# Mutating a nanobody against a DUF2249 protein

The target was a DUF2249 domain-containing protein from unclassified Gammaproteobacteria, or possibly one domain of it.

Target sequence: MRAKEITLDACDLEPPEPYELATAALKNLQPGEYVRLLIPRQPRILYPWLAEHSFMATTRRINDELFEIFIWAGHDTDTGSEINHMLK

Starting nanobody, numbered sequentially along the chain: EVQLQESGGGLVQAGGSLRLSCAASGRTSSIFAMGWFRQAPGKEREFVAEILWVDGFKYYADSVKGRFTISRDNAKNTVYLQMNSLKPEDTAVYYCAATKNFYGDVDYWGQGTQVTVSS

Predicted structure:
Amino acid sequence: MRAKEITLDACDLEPPEPYELATAALKNLQPGEYVRLLIPRQPRILYPWLAEHSFMATTRRINDELFEIFIWAGHDTDTGSEINHMLK
Amino acid sequence: EVQLQESGGGLVQAGGSLRLSCAASGRTSSIFAMGWFRQAPGKEREFVAEILWVDGFKYYADSVKGRFTISRDNAKNTVYLQMNSLKPEDTAVYYCAATKNFYGDVDYWGQGTQVTVSS
Repeated sequence: MRAKEITLDACDLEPPEPYELATAALKNLQPGEYVRLLIPRQPRILYPWLAEHSFMATTRRINDELFEIFIWAGHDTDTGSEINHMLK
Repeated sequence: EVQLQESGGGLVQAGGSLRLSCAASGRTSSIFAMGWFRQAPGKEREFVAEILWVDGFKYYADSVKGRFTISRDNAKNTVYLQMNSLKPEDTAVYYCAATKNFYGDVDYWGQGTQVTVSS
């Protein structure tokens, strides 16, 4: 895995911190980096934000109270390919 | 506790416009986002538009993009829905909604305001 992970754990955060943490990290995302967001439920409000700002995401349910959301810049196709291979 | 009061519904001809308002009162500091859902007779309640309180990010259901605009007045704890180019299929009860968190579960609902678009 050549891409660099930025792990964000939002499971114990209160609003608006999960949103602010995720969006701040993504606005500073560099080529070859991706965010792995840990969150207790799927963030309905985040997904429209990702689409509007040209990010791609894949969500993996770990259990009933934990989700992983892998987020990368849509134009960074190499990073996206590495993530998709990792999750197979 | 948060109370939501809608206004501005009514009867309008196709192609016309209406502006809905929703005023929030009570413990409004807990609000993360406010928005609008609608429910036509015999159908499920569906999302229309939402605006975030923290930074003003807004988003819409595909069926209303380009025709509806959501906006806010933070000083009055009020959101607005400007509905242009209205179609008969926009006929519904429009509900104001407020959420306390990032996940988007609606925590508070208004009583609803009827919008009827005649052909």

No binding was measured here; every structure and every effect is a prediction.

1. D55N/Y59R/N101S/Y103K was, in predicted binding, a large step backward from the starting nanobody, which remained the current lead. In the lead, D55 and Y59 of CDR2 hydrogen-bonded to target Y19 and R44, respectively. In CDR3, N101 touched target P15, and Y103 lay against target I39, P40, R41 and P43. The mutant could not be placed reliably, but its new positive charges may have been unwelcome near the target's arginines.

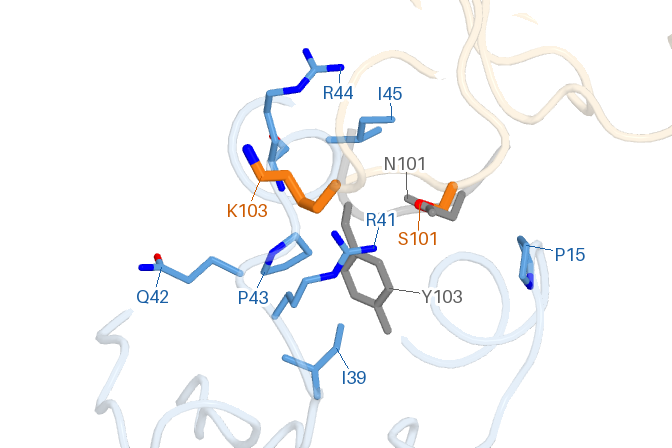
Y103K and N101S overlaid on the earlier pose near target P15, R41 and P43, with old side chains gray, new ones orange and target residues blue. Only one of the repeated predictions is pictured each time, with dashes for its possible hydrogen bonds; the description keeps to bonds found in a majority of the models.

2. With F32Y/F57L/N101H/F102Y, predicted binding suffered badly. The lead's F32, in CDR1, rested on target P16, Y19 and I45, and its F102 sat among target P18, Y19, P43 and L46. Hydroxyls may be costly in such largely nonpolar surroundings, and leucine would cover less of the target's P48–H53 helix than F57 did. No dependable pose emerged to check either idea.

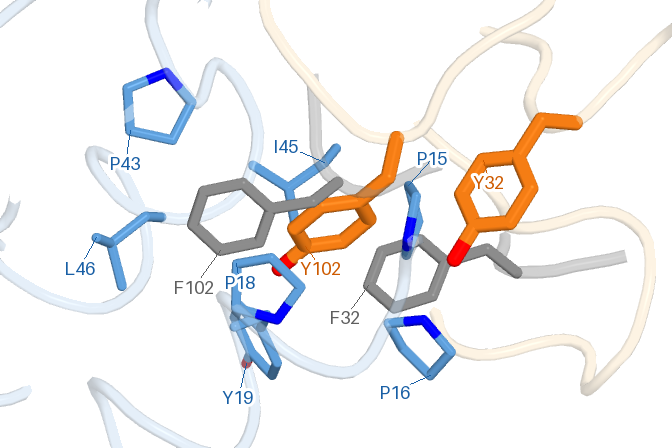
F102Y and F32Y beside target P16, P18, Y19, I45 and L46.

3. For Y59D/G104L, the model expected binding to fall steeply and found no convincing complex. Both original residues had hydrogen-bonded to target R44, G104 through its backbone. Aspartate might seem a natural partner for arginine, but it gave up the ring that met target P48, while leucine may have crowded a stretch of CDR3 that approached the target closely.

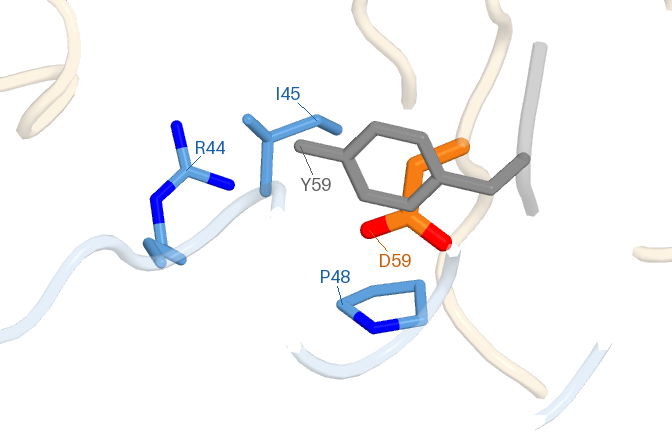
Y59D with target R44, I45 and P48.

4. A33M/N101D/Y103D/D105W seemed to hurt predicted binding severely, leaving the pose uncertain. It removed both the salt bridge from D105 to target R41 and the neighboring Y103 ring. It also put a long side chain where A33 had only grazed target I45. The blame could not be divided among the four mutations.

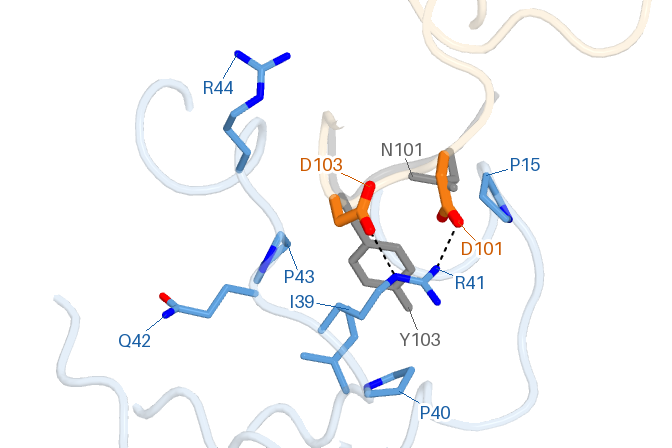
Y103D and N101D near target P15, I39, P40 and R41.

5. Per the model, F32L/Y59I/F102W/G104I probably impaired recognition of the target greatly. All the replacements were hydrophobic, yet no credible complex formed, so shape presumably mattered too. The mutant added bulk at nanobody positions 102 and 104, already close against target P43 and R44, and lost the hydroxyl of Y59.

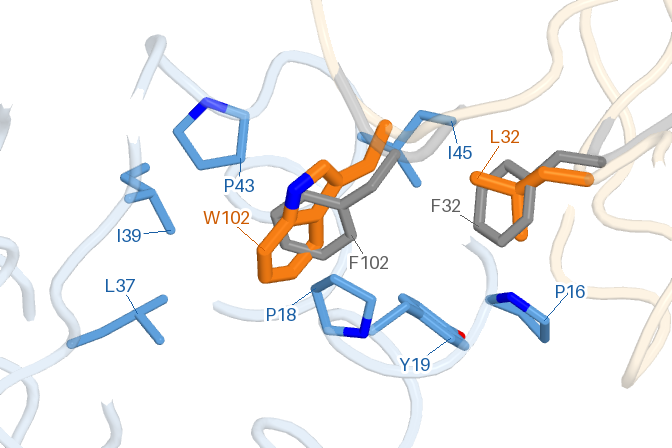
F102W and F32L among target P16, P18, Y19, P43 and I45.

6. The model suggested that F57N/Y59F/N101G/F102D left affinity far lower than before. With no trustworthy pose, my suspicion fell on the two phenylalanines that were replaced. Asparagine could hardly reproduce the contact of F57 with target P48 and W49, and D102 would have brought a charge into the nonpolar hollow by target Y19 and L46.

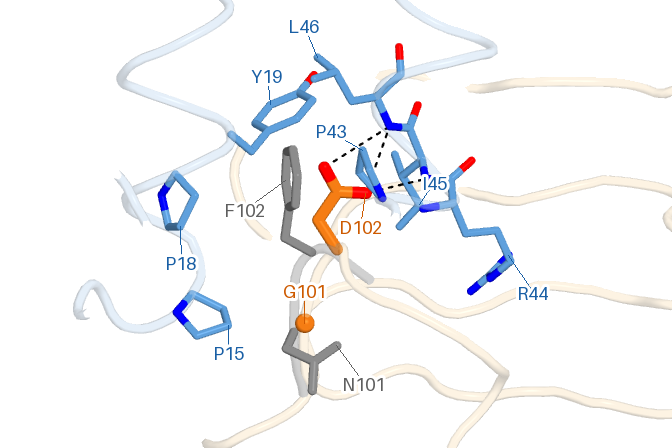
F102D and N101G near target P15, P18, Y19 and L46.

7. A33V/F57H/K100E/D105G was a major setback in modelled binding and did not dock convincingly. In the lead, A33 and K100 only brushed target I45 and P15, respectively. The more obvious liabilities were losing the salt bridge to target R41 and setting a more polar ring against target P48 and W49, though neither was tested alone.

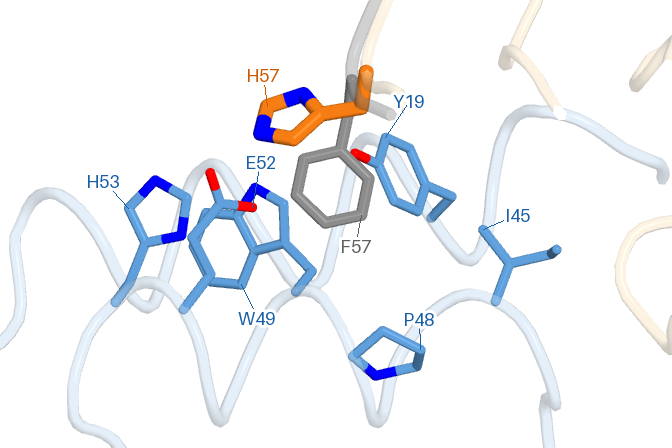
F57H facing target P48, W49, E52 and H53.

8. With F32A/N101R, expected binding deteriorated sharply, and the model settled on no pose. Alanine would have left a gap where the F32 ring met target P16, Y19 and I45. Arginine replaced a small residue at target P15 with a long cation, possibly repelled by target R41.

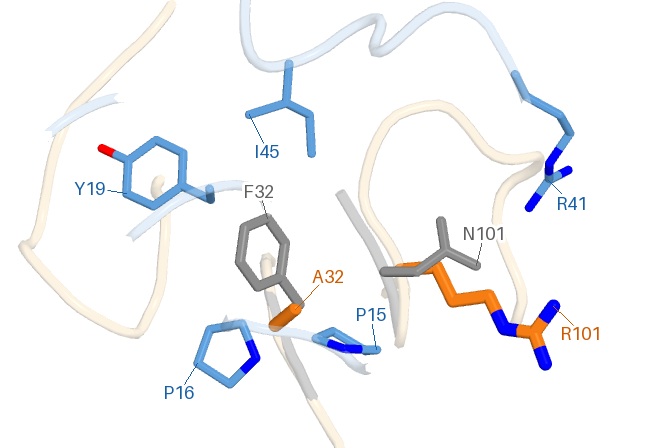
F32A and N101R overlaid on the earlier pose, with target P15, P16, Y19, R41 and I45.

9. For F32W/V54L/Y59K/F102Y, the model anticipated a large drop in binding. Nanobody F32, V54 and F102 all contacted target Y19, and enlarging them together may have overfilled the space around it. K59 also placed a positive charge where tyrosine had hydrogen-bonded to target R44. Without a reliable structure, both explanations stayed tentative.

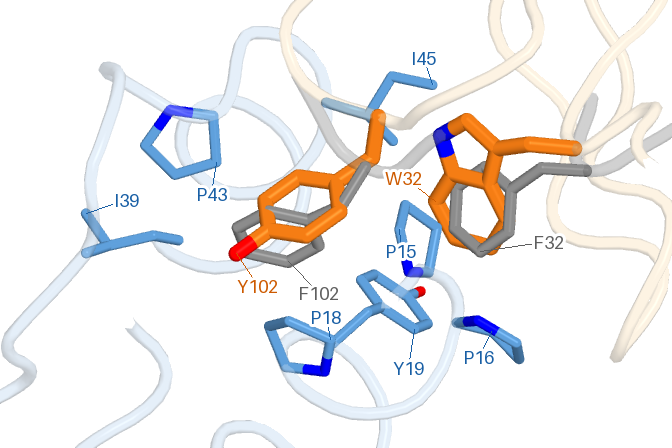
F102Y and F32W around target P16, P18, Y19 and P43.

10. F32T/D55T/Y59H/Y103F appeared very damaging to computed binding, so the starting nanobody was still the current lead. Y103F kept a ring for the target's I39–P43 segment. However, the mutant gave up both the F32 ring and the D55 carboxylate at target Y19, and altered Y59 beside target R44. Its placement was too uncertain to show which loss mattered.

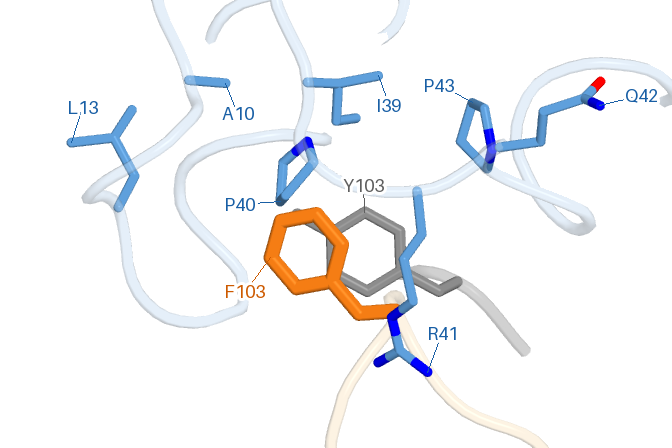
Y103F overlaid on the earlier pose, next to target I39, P40, R41 and P43.

11. Per the model, V54I/F102V probably enhanced recognition, and both mutations were carried forward in the current lead. I54 met target P16, Y19 and E20, as valine had, with slightly more hydrocarbon. V102 lost target P18, kept Y19, P43 and L46, gained I45, and formed backbone-to-backbone hydrogen bonds with target R44 and I45. CDR3 may have seated better, evidently enough to offset losing the salt bridge from nanobody E50 to target R44 and the contact of Y103 with target P43. Neither mutation could be credited alone.

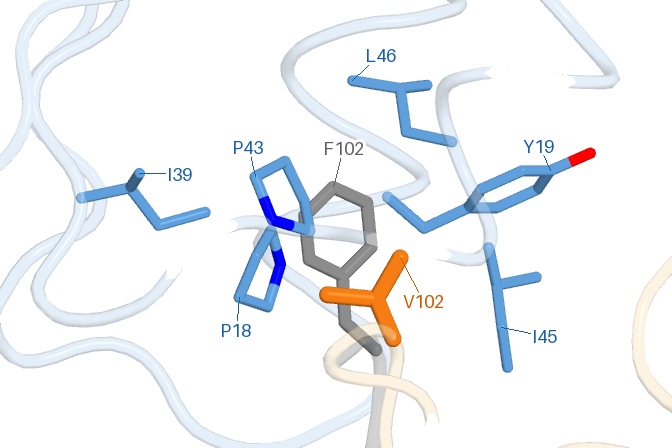
F102V among target P18, Y19, P43, I45 and L46.

12. The model suggested that F32I/E50W/I54Y/Y59V left affinity much lower than that of the current lead. W50 made a firmer contact with target I45, V59 still reached target P48, and nanobody L52 gained target W49. But I32 and V102 both lost target I45, and Y54 retained only target Y19, without P16 or E20. Nanobody D55 left target Y19 and hydrogen-bonded to target W49 instead. The new contacts apparently could not compensate for a looser grip around Y19.

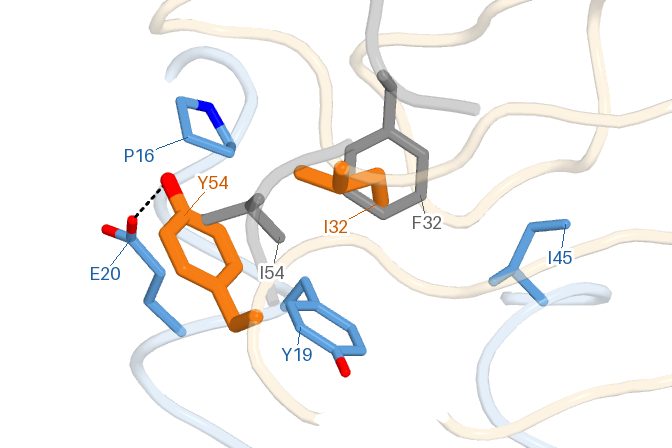
F32I and I54Y beside target P16, Y19, E20 and I45.

13. L52V/T99V/N101D/D107A was an improvement in predicted binding and became the current lead, with all four mutations kept. The contacts did not explain why. V52 held target Y19 but lost I45, V99 skimmed target I45 as threonine had, D101 stayed at target P15, and position 107 had no persistent contact either way. Effects on loop conformation, or a better-placed negative charge near target R41, were possible. N101D had also been in mutant 4, which showed how little a combined setback says about one mutation.

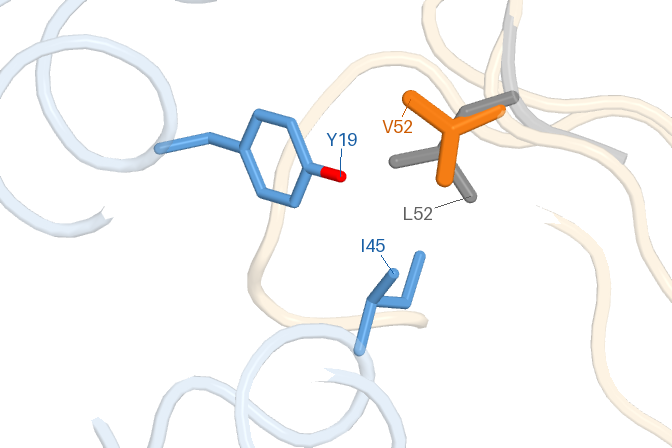
L52V with target Y19 and I45.

14. With V52L/D55G/K100A/V102F, modelled binding suffered heavily and no clear pose survived. L52 and F102 were both starting residues that had docked before, and K100 had only a glancing contact with target P15. That made D55G, which removed the side chain hydrogen-bonding to target Y19, a plausible but unproven culprit.

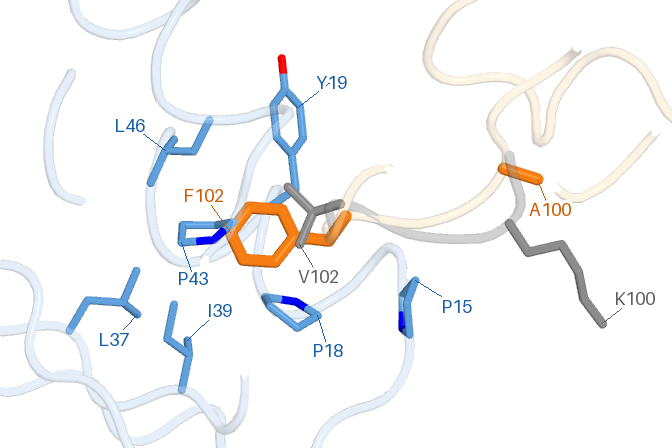
V102F and K100A near target P15, P18, Y19, P43 and L46.

15. For F32Y/K100R/Y103D/G104S, the model expected binding to plunge and could not position the nanobody with confidence. Aspartate at 103, as in mutant 4, offered a charge to target R41 but removed the ring lying along target I39, P40 and R41. The mutant also made position 32 more polar and added a side chain at G104, which now just grazed target I45.

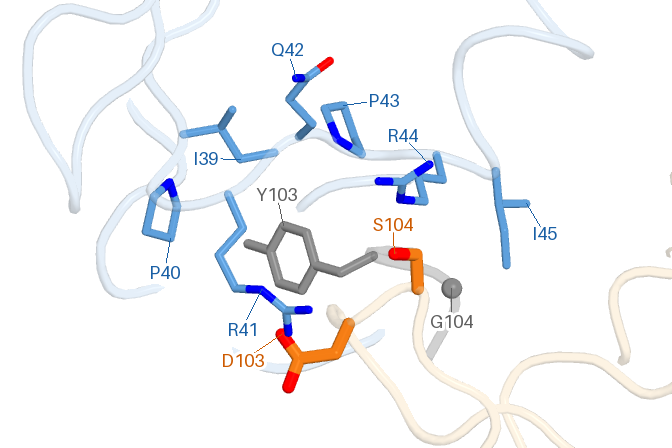
Y103D and G104S overlaid on the earlier pose, along target I39 to I45.

16. D101M/G104W seemed to do great harm to predicted binding, and the pose was unresolved. Methionine removed the charge beside target P15, while tryptophan replaced the smallest residue with the largest. Despite its slight contact with target I45, G104 may have supplied clearance or a backbone conformation that CDR3 needed.

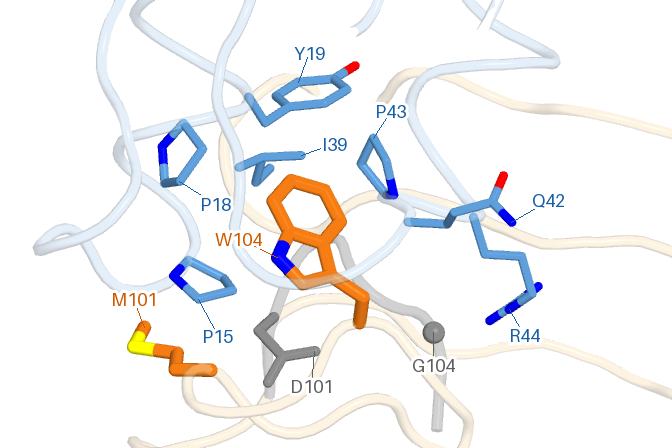
G104W and D101M near target P15, Q42, P43 and R44.

17. Per the model, F57D/Y59M/D101M/G104W probably weakened recognition drastically, again without a usable pose. On top of the previous pair, it removed the CDR2 rings that covered target I45, P48, W49 and E52, and put an aspartate near the acidic E52. Since the pair was already so damaging, little could be inferred about the CDR2 mutations.

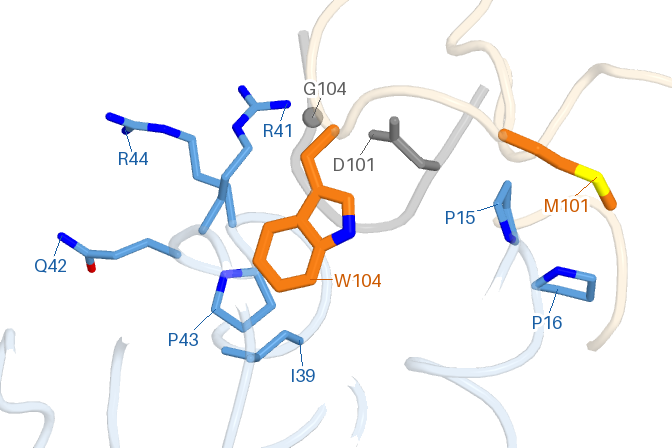
G104W and D101M overlaid on the earlier pose, near target P15, R41, P43 and R44.

18. The model suggested that I54S/V102F left affinity lower than the current lead's. S54 lost target P16 and scarcely reached Y19 and E20, plausibly being too small and polar. F102 traded target I45 for P18 and I39, and nanobody D101 gained a salt bridge to target R41. The backbone hydrogen bonds to target R44 and I45 persisted, so they did not require valine at 102.

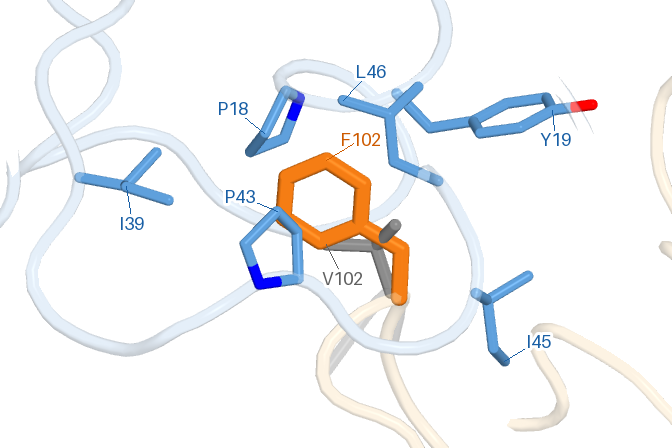
V102F among target P18, Y19, I39, P43 and L46.

19. V52I/I54V/V102F/D105E was a step backward in expected binding. I52 regained target I45, but V54 lost target E20, and F102 sat as in the previous mutant. The longer E105 made no lasting contact, and nanobody D101 took over the salt bridge to target R41. Both this mutant and the last shrank position 54 while restoring F102, so those effects could not be separated.

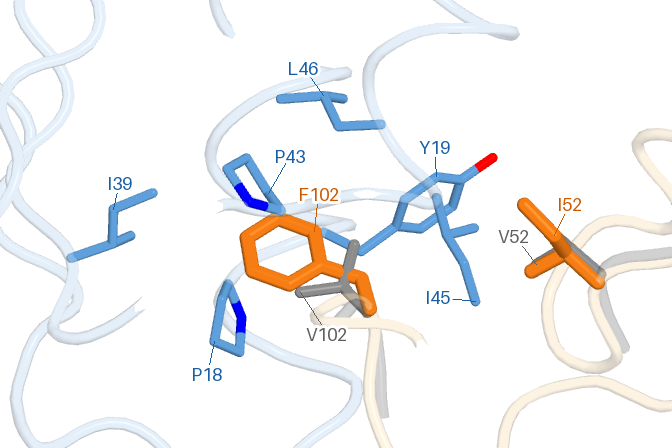
V102F and V52I with target P18, Y19, P43, I45 and L46.

The best design overall was mutant 13, which carried L52V/V54I/T99V/N101D/F102V/D107A and was predicted, with a confidently modelled interface, to bind far better than the starting nanobody.

Final sequence: EVQLQESGGGLVQAGGSLRLSCAASGRTSSIFAMGWFRQAPGKEREFVAEIVWIDGFKYYADSVKGRFTISRDNAKNTVYLQMNSLKPEDTAVYYCAAVKDVYGDVAYWGQGTQVTVSS

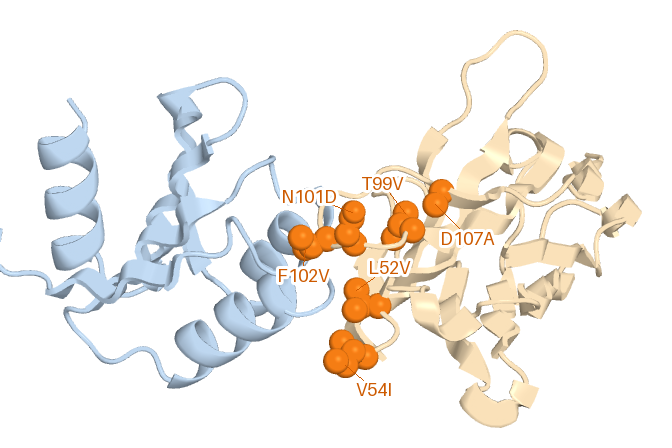
The final complex, with the target pale blue, the nanobody pale orange and side chains that differ from the start as orange spheres.

For this target, the predictions favored a close-fitting, mostly nonpolar collar around its Y19: nanobody F32, V52, I54 and V102, with D55 supplying a hydrogen bond. Branched aliphatic residues at 54 and 102 did best as a pair, with the backbone of 102 bonded to target R44 and I45. They also favored aromatic rings at nanobody 57 and 59 over the helix bearing target P48, and Y103 along target I39–R41. Target R41 was served by a short acidic side chain, D105, while D101 lay at target P15 and G104 stayed small.

The predictions disfavored stripping those rings, putting polar residues at 32, 54 or 102, adding a side chain at 104, and bringing positive charge near target R41 and R44. Extra contacts or a new salt bridge did not by themselves raise predicted affinity. Because every mutant combined several mutations, these preferences are inferences from the combinations rather than proven effects of single residues.